Redesigning an antibody interface on a DUF4160 domain protein

The target is a DUF4160 domain-containing protein from Cyanobacteriota, and the binder is an antibody Fv, made of a heavy and a light variable domain. Structures and outcomes alike were computed; nothing here was measured in a laboratory. Residue numbers simply count along each chain as shown.

Target: MSKVLEDRKNNLFIYIYSDDHLPPHVHVFVGRKKSRSDKDIKISIGNDAIAPEILAAHPKIKNTDIRKAWELVADHQDELLIKWEEIHGSEKMEKGDH

Starting antibody: VH: QVQLQESGPGLVKPSETLSLTCTVSGGSILVSLVFWTWIRQSPGKGLEWIGHIRKNGKTNYNPSLKSRLTISIDTSKTQFSLKLSSVTAADTAIYYCVRVDLLLGMHIWGQGTMVTVSS VL: DIQMTQSPSSLSASVGDRVTITCQASQDASENFNWYQQKPGKAPKLLIYDDDKLATGVPSRFSGSGSGTDFTFTISSLQPEDIATYFCQHASWDGSAFGGGTKVEIK

Structure prediction before any mutation:
């Protein structure tokens, strides 16, 4: 699990889990993650042709935070896709590809 | 200008299935952060949220109606629909379809359609 | 399963009066709380969203306040066109509930 982006103004923190499967997605937390059971918003990252999608959101998360989380992911799609590939490709780095 | 219009029978017999369609015009039904929503209003219960569907087909239902309720989306017809089985007089209400937009804090309501459950 | 207790169920006031309507939620409803106006024969109209934000085109005499479980809707100076029924609503990602409504009349 890696924190890959934060927006302190909106108190949002984005994580990518190394054991998650496709499609490329992030977990967004409201406030610093303090425990494993902290509430999250799961958002597919999308790309320049496909907008992000809310895959799941904890019922206690405020609507204003869901909106801000979606916008944060939409504004950083390219960066988040790069970080997704870095995290999920790091265990499969090929030797001698140079 | 997105507009919503309810359609379906105004009279339904007890024990039968109430079926309504909401037609969306002036915009796409495939919109992120929009809940395609059914709400009803009756003298006995006032305003009651029935449930909603998103563009990916995921639904959430009012627990009190969940066992009798199906909400569906048809992207080819730009429509979403409501089916409520085993109706009784308690299901008599004005039914609204509503576009709930979380990004803009905006709701677009249909005009409403009266449904009466009677023999 | 959030439940809403709205009060009063009806009220009468004079033009120019300050009108206050309250809703109590059975659990925390902060940042998910809306207020609606409904006139006879019409669909409800959103006035206030996210507790205290004024919807587009809504006059500034309408306001919302509160947090947690206690929410208040205020009309600072009642106008003749404000005769309507007003509803509170909690709306979350997976569900929504409305208050019972408050009918507002002019004396």
């Amino acid at each position: 699990m890696s924190k890959v982006l934060e927006d302190r103004k909106n108190n949002l923190f984005i994580y990518i889990y190394s054991d998650d499967h496709l499609p490329p997605h992030v977990h967004v937390f409201v406030g610093r993650k303090k425990s494993r059971s902290d509430k999250d918003i799961k958002i597919s990252i999308g790309n320049d042709a496909i907008a992000p999608e809310i895959l799941a959101a904890h019922p206690k998360i405020k609507n204003t935070d869901i909106r801000k989380a979606w916008e944060l992911v939409a504004d950083h799609q390219d960066e988040l896709l790069i970080k997704w590939e870095e995290i999920h490709g790091s265990e499969k780095m090929e030797k001698g590809d140079h | 200008q997105v507009q919503l219009q309810e359609s379906g029978p105004g009279l339904v017999k007890p024990s039968e299935t109430l079926s309504l369609t909401c037609t969306v015009s002036g915009g796409s039904i495939l919109v992120s952060l929009v809940f395609w929503t059914w709400i009803r209003q009756s003298p006995g219960k006032g305003l009651e949220w029935i449930g909603h569907i998103r563009k990916n087909g995921k639904t959430n239902y009012n627990p009190s109606l969940k066992s009798r309720l199906t909400i569906s989306i048809d992207t080819s017809k730009t429509q979403f629909s409501l089916k409520l089985s085993s109706v009784t007089a308690a299901d008599t209400a004005i039914y609204y379809c509503v576009r709930v937009d979380l990004l803009l804090g905006m709701h677009i309501w249909g005009q409403g359609t009266m449904v009466t459950v009677s023999s | 399963d959030i439940q809403m207790t709205q009060s009063p169920s009806s009220l009468s006031a004079s033009v120019g009066d300050r009108v206050t309507i309250t809703c109590q939620a059975s659990q925390d409803a902060s940042e998910n709380f809306n207020w609606y106006q409904q006139k006879p024969g019409k669909a409800p109209k959103l006035l206030i969203y996210d507790d205290d934000k004024l919807a587009t085109g809504v006059p500034s005499r309408f306001s919302g306040s509160g947090s947690g479980t206690d929410f208040t809707f205020t009309i600072s100076s009642l106008q003749p066109e404000d005769i309507a029924t007003y509803f509170c609503q909690h709306a979350s990602w997976d569900g929504s509930a409305f208050g019972g409504g408050t009918k507002v009349e002019i004396k």

The site combines a strand (Glu53 to Ala57), a loop (Pro59 to Lys62) and a helix running from Asn63 to Trp70. It offers greasy surface at Ile54, Ala57, Ile66 and Trp70, positive charge at Lys60, Lys62 and Arg67, and negative charge at Glu53. In the starting model, the heavy chain covered the strand and the far end of the helix, while the light chain covered the loop and the start of the helix. Each mutant below was compared with the working design, meaning the best one so far.

1. The first mutant combined heavy S32Y with light D50W. Heavy Ser32 had hydrogen-bonded to target Glu53 and to the backbone of Pro52, and packed on Trp70. Light Asp50 had packed on Thr64 and formed a salt bridge with Arg67. The mutant was a much poorer predicted binder, so the starting antibody remained the working design. The model settled on no reliable placement for either new side chain. One likely factor is that tryptophan cannot replace the negative charge facing Arg67.

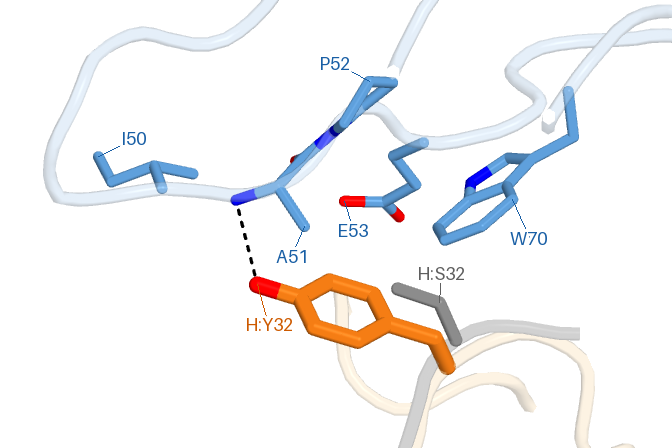
Heavy S32Y, with the old side chain in gray, the new one in orange and target residues Pro52, Glu53 and Trp70 among those in blue. Each close-up shows one of several predicted models, with close polar atoms joined by dashes; the description keeps to bonds found in a majority of the models.

2. Next came two light-chain replacements, S30Y and N32Y. Ser30 had made a hydrogen bond to Lys62 through its own backbone. Asn32 had packed on Lys62 and used its side chain to hydrogen-bond to the backbone of Asn63. Predicted binding was greatly reduced, and the working design stood. Neither tyrosine had a trustworthy position, so the contacts cannot say which one did the harm, or how.

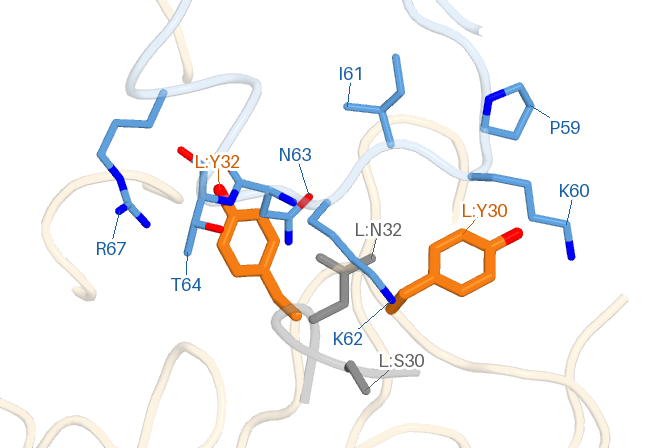
Light S30Y and N32Y laid onto the earlier design's pose, near target residues Lys60, Lys62 and Asn63.

3. Light N32R was paired with light D52S. Asn32 had the contacts just described, while Asp52 had no steady contact with the target. This mutant was a poorer predicted binder and was set aside. Again the new side chains could not be placed with confidence. Arginine would bring positive charge close to Lys60 and Lys62, and that repulsion is a plausible cause.

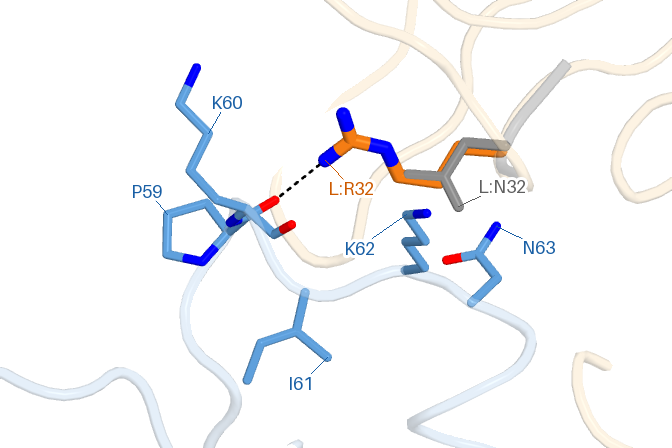
Light N32R beside target residues Lys60, Lys62 and Asn63.

4. Heavy L102F and light E31D were made together. Heavy Leu102 had packed on Asn63 and hydrogen-bonded to Arg67 through its backbone. Light Glu31 had packed on Lys62 and hydrogen-bonded to Thr64, with the like charge of Asp65 close by. Predicted binding was improved, and this pair became the working design. Phe102 kept the backbone bond and now packed on Asn63, Ile66 and Arg67; Asp31 kept its bond to Thr64 and packed on both Thr64 and Lys62. The larger aromatic ring probably covers more of the helix, though the gain cannot be divided between the two replacements.

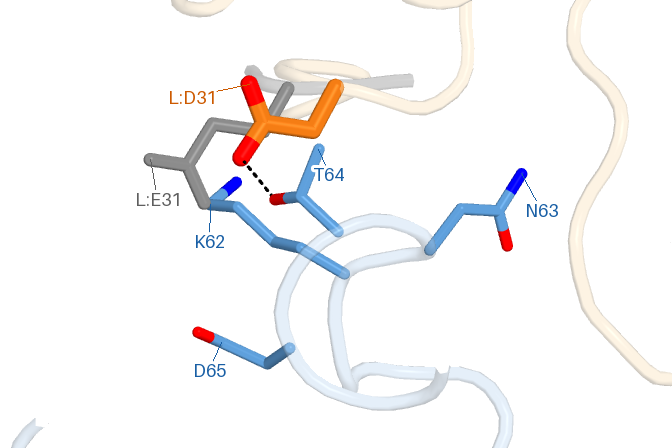
Light E31D near target residues Lys62, Thr64 and Asp65.

5. Two heavy-chain positions changed here: R54E and F102G. Arg54 had hydrogen-bonded to the backbone of Ile54 through its side chain, and Phe102 had the helix contacts gained in the previous mutant. The result was a much poorer predicted binder, leaving the working design unchanged. No dependable pose emerged for either residue. Glycine has no side chain with which to replace the packing of phenylalanine, which may account for part of the loss.

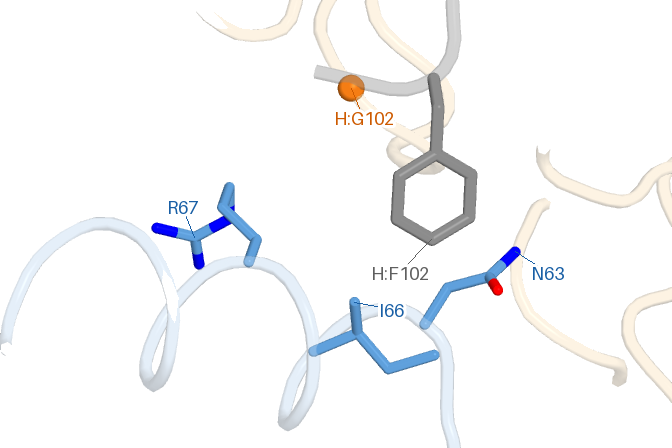
Heavy F102G near target residues Asn63, Ile66 and Arg67.

6. Heavy L33F was combined with light D50N. Leu33 had packed on Ile54 and Trp70, and Asp50 on Thr64, with its salt bridge to Arg67. Predicted binding was far weaker, and the working design was kept. The model gave no clear position for either replacement. Asparagine is close to aspartate in size but carries no charge, so the lost attraction to Arg67 is a reasonable suspect; the effect of Phe33 cannot be separated from it.

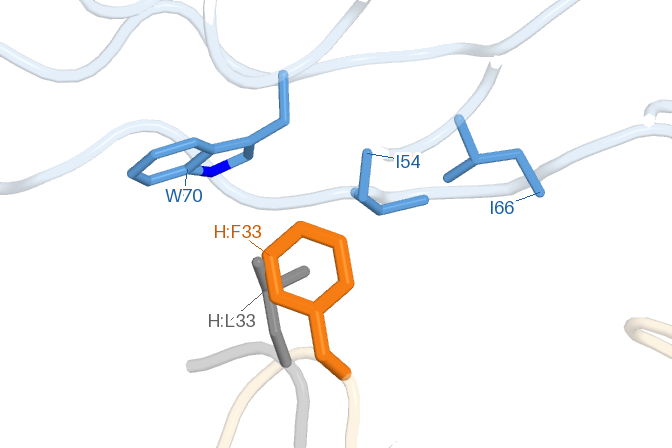
Heavy L33F near target residues Ile54, Ile66 and Trp70.

7. This mutant carried heavy S32D and light S30K. Ser32 still hydrogen-bonded to Glu53, and Ser30 still made its backbone bond to Lys62. Predicted binding was essentially unchanged, so neither replacement was adopted. Asp32 made only slight contact with Ala51 and Trp70, perhaps because its charge is repelled by Glu53. Lys30 packed on Lys60. The salt bridges from heavy Lys55 to Glu53 and from light Asp28 to Lys62 disappeared, as did the bond from Asp31 to Thr64, while heavy Asn56 gained a bond to Glu53. Why these losses cost so little is not clear from the contacts.

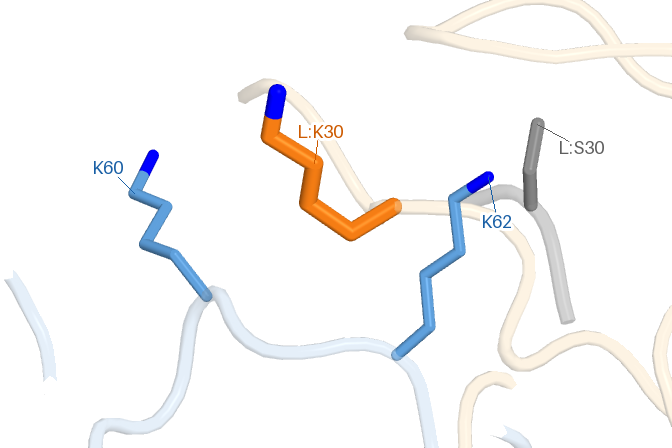
Light S30K near target residues Lys60 and Lys62.

8. Heavy L104T was tried with light S30L. Leu104 had no steady target contact, and Ser30 had its backbone bond to Lys62. The pair gave a better predicted binder and became the working design. Thr104 still touched nothing steadily. Leu30 gave up the backbone bond but packed on Lys60, and neighboring Asp31 exchanged its Thr64 contacts for a salt bridge with Lys62, while the one from Asp28 was lost. Leucine may suit this spot because it can rest against the carbon chain of a lysine without adding positive charge, but the two replacements were not tested apart.

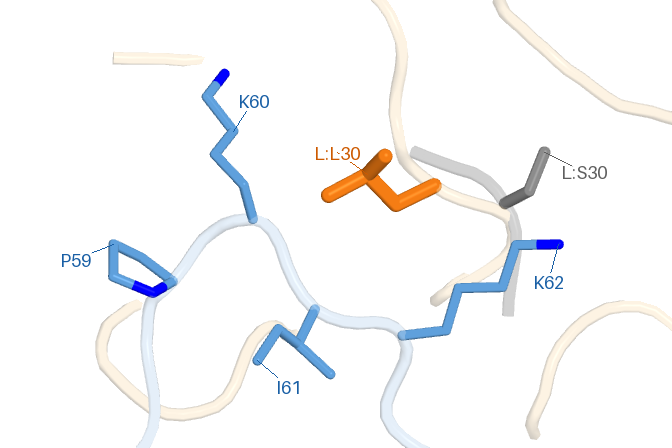
Light S30L near target residues Lys60 and Lys62.

9. Heavy G105V was made alone. Gly105 had no steady contact with the target. Predicted binding was stronger, and since nothing else had changed, the gain belongs to this replacement, which joined the working design. Val105 itself only grazed Arg67, but nearby Phe102 now packed on Ile54 as well. The added bulk may help hold the loop in a favorable shape.

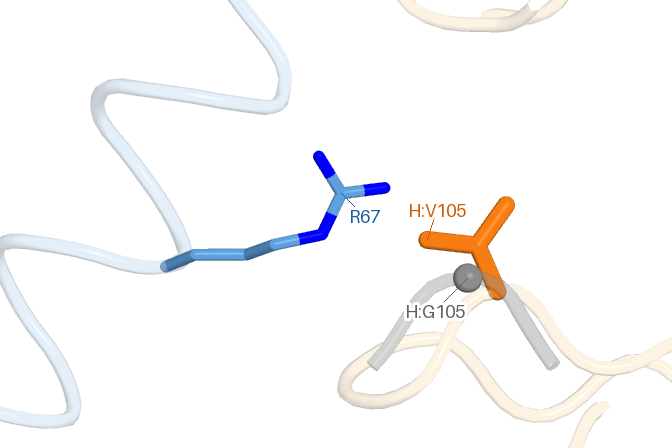
Heavy G105V near target residue Arg67.

10. Heavy V105T came with light N32T. Val105 had its slight contact with Arg67; Asn32 packed on Lys62 and Asn63 and held the Asn63 backbone with its side chain. This was a poorer predicted binder, and the working design stayed in place. Thr105 grazed Arg67 much as valine had. Thr32 packed only on Asn63, without the hydrogen bond, and that loss is the more visible explanation.

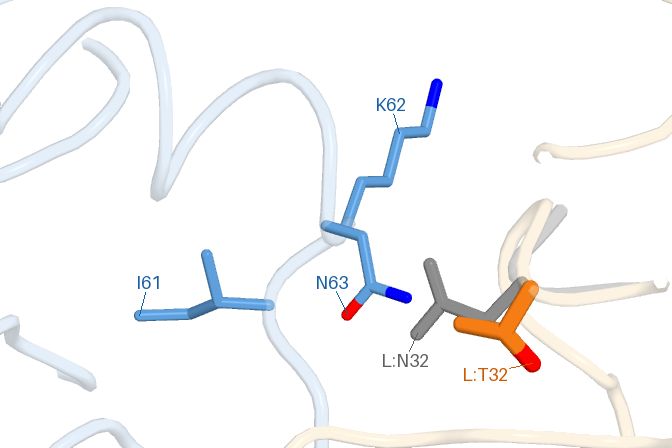
Light N32T near target residues Lys62 and Asn63.

11. Heavy K58P was joined to light N32L. Lys58 had made marginal contact with Leu55, and Asn32 was as before. Predicted binding was reduced, and both replacements were dropped. Pro58 had no steady contact. Leu32 still packed on Lys62 and Asn63 but, lacking a polar group, could not keep the hydrogen bond to the Asn63 backbone, which probably mattered.

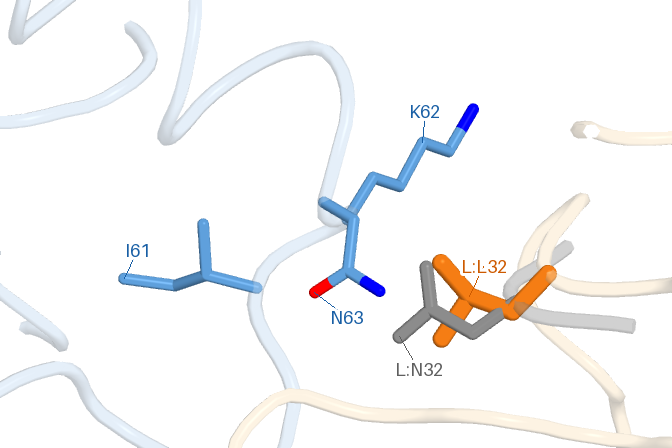
Light N32L near target residues Lys62 and Asn63.

12. Heavy L103G and light D50S were paired. Leu103 had packed on Trp70, and Asp50 had its salt bridge with Arg67. The mutant was a poorer predicted binder, and the working design held. Gly103 and Ser50 made only slight contacts. Heavy Leu33 and Thr104 moved onto Arg67 and Ser32 onto Trp70, but Phe102 lost its packing on Ile54 and Arg67. Removing both a greasy side chain and a charge likely weakened the hold on the helix.

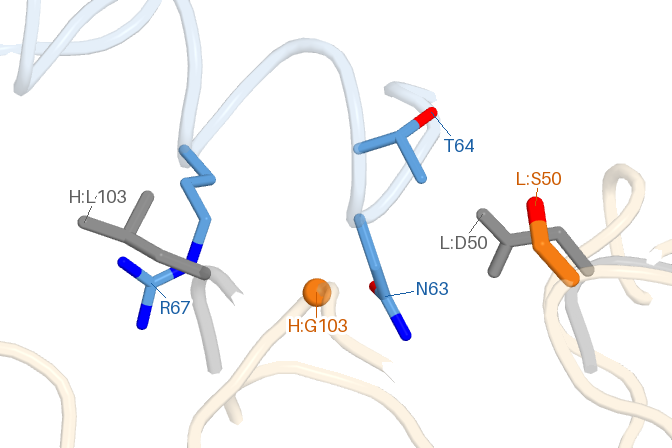
Heavy L103G and light D50S, with the old binder laid onto the new pose, near target residues Asn63, Thr64 and Arg67.

13. Light D50Y was made alone, again replacing the partner of Arg67. Predicted binding was weaker, and the working design was retained. Tyr50 packed on Thr64, and Asp31 gained hydrogen bonds to Thr64 and the Asn63 backbone. Against that, the salt bridges to Arg67 and Lys62 were gone, along with Phe102's backbone bond to Arg67. The simplest reading is that an uncharged ring does not make up for the missing negative charge.

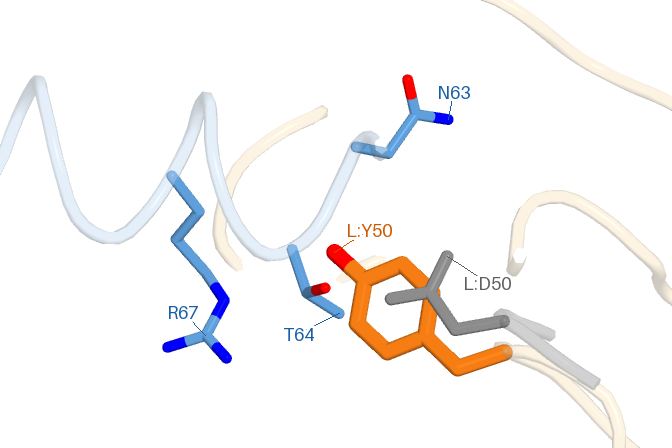
Light D50Y near target residues Thr64 and Arg67.

14. Heavy R54F was combined with light N32Y. Arg54 had bonded to the Ile54 backbone, and Asn32 to that of Asn63. The mutant was a much poorer predicted binder and went no further. Phe54 found no steady contact, and its side chain cannot form the hydrogen bond that arginine made. Tyr32, by contrast, bonded to the backbone of Pro59, Lys60 and Ile61 and packed on Ile61, Lys62 and Asn63, so a longer list of contacts at one position did not rescue the whole.

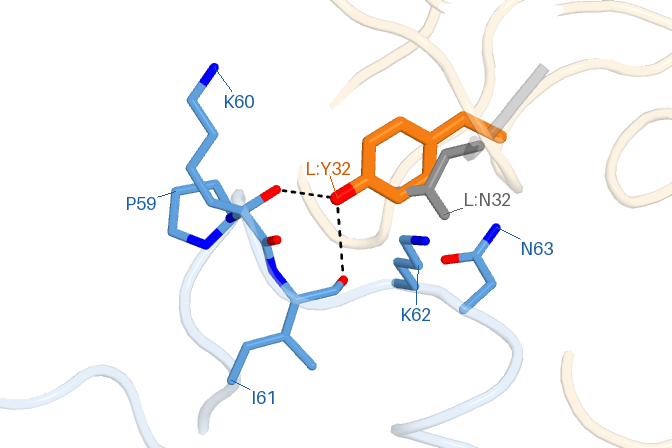
Light N32Y near target residues Pro59, Lys60, Ile61, Lys62 and Asn63.

15. Heavy V105W was made alone, in place of the valine that grazed Arg67. Predicted binding was about the same, so valine stayed. Trp105 touched Arg67 just as lightly. Heavy Leu103 gained a backbone bond to Arg67, but light Asn32 lost its packing on Lys62 and light Asp94 its packing on Pro59. These gains and losses may roughly cancel.

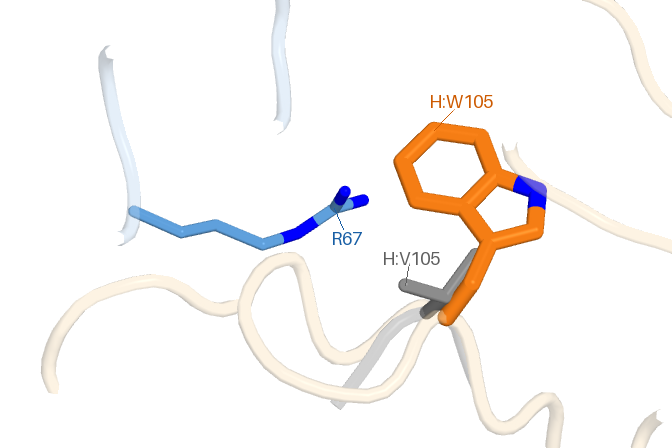
Heavy V105W near target residue Arg67.

16. Light N32Y returned, this time with light W93Y. Trp93 had packed on Ile54, Ala57 and Ile66, and Asn32 had its usual contacts. This was a poorer predicted binder, and the working design was unaltered. Tyr32 again bonded to the loop backbone, at Pro59 and Ile61, but Tyr93 reached only Ile54. Tyrosine's smaller ring system probably leaves part of the greasy patch uncovered, though the share due to each replacement is unknown.

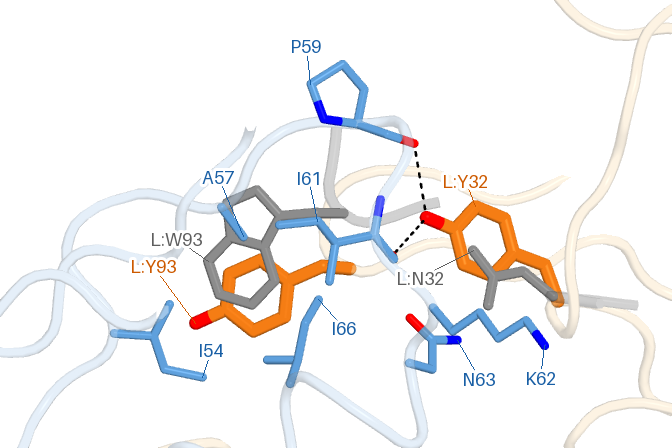
Light N32Y and W93Y near target residues Ile54, Ala57, Lys62, Asn63 and Ile66.

17. Light S92L was made alone. Ser92 had made only slight contact with Pro59 and Asn63. Predicted binding was reduced, and the serine was kept. Leu92 touched the same two residues just as lightly, so the contacts do not explain the drop.

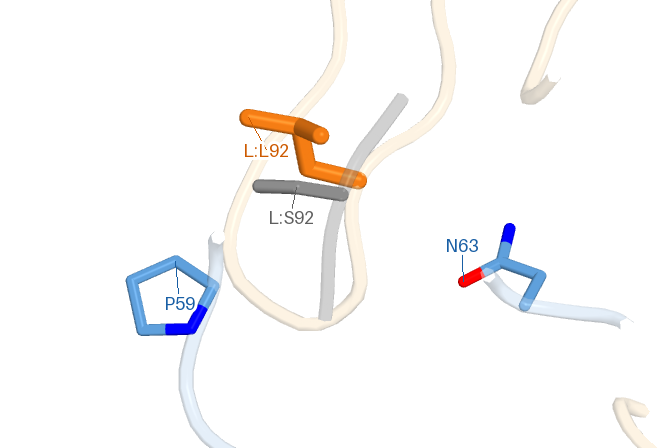
Light S92L near target residues Pro59 and Asn63.

The best design was therefore the one reached with heavy G105V. It carries heavy L102F, L104T and G105V, and light S30L and E31D. It is a much better predicted binder than the starting antibody, although its modelled interface is only moderately confident.

Final antibody: VH: QVQLQESGPGLVKPSETLSLTCTVSGGSILVSLVFWTWIRQSPGKGLEWIGHIRKNGKTNYNPSLKSRLTISIDTSKTQFSLKLSSVTAADTAIYYCVRVDFLTVMHIWGQGTMVTVSS VL: DIQMTQSPSSLSASVGDRVTITCQASQDALDNFNWYQQKPGKAPKLLIYDDDKLATGVPSRFSGSGSGTDFTFTISSLQPEDIATYFCQHASWDGSAFGGGTKVEIK

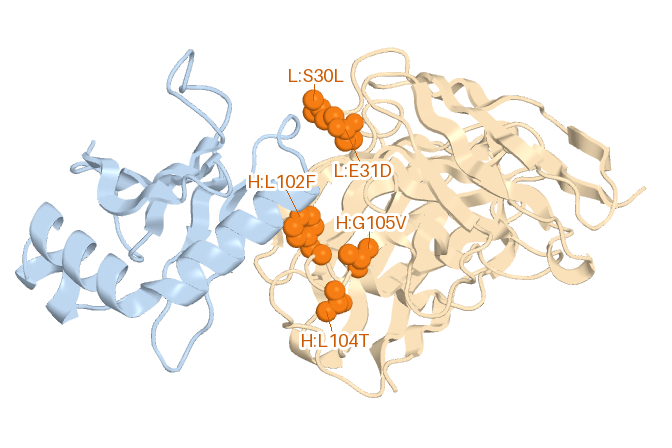
The whole final complex, with the target in pale blue, the binder in pale orange and the side chains that differ from the start as orange spheres.

What does this target want from a binder? The predictions favor a negative charge at light position 50, facing Arg67. Tryptophan, asparagine, serine and tyrosine all did worse there, and tyrosine did so on its own. They also favor asparagine at light 32, where it holds the Asn63 backbone; every replacement coincided with a loss, but always alongside another change.

Greasy and aromatic side chains suit the strand and helix: phenylalanine at heavy 102, leucine at heavy 33 and 103, and tryptophan at light 93. The evidence for each comes from paired changes. Near the lysines, leucine at light 30 and aspartate at light 31 belong to the best design, with the same caution. Arginine at heavy 54 appears worth keeping for its bond to the Ile54 backbone.

Heavy 105 favors valine over glycine, and tryptophan brings nothing further. Light 92 is best left as serine. The things to avoid are losing the charge opposite Arg67, trimming the greasy contacts, and judging a replacement by its number of contacts alone.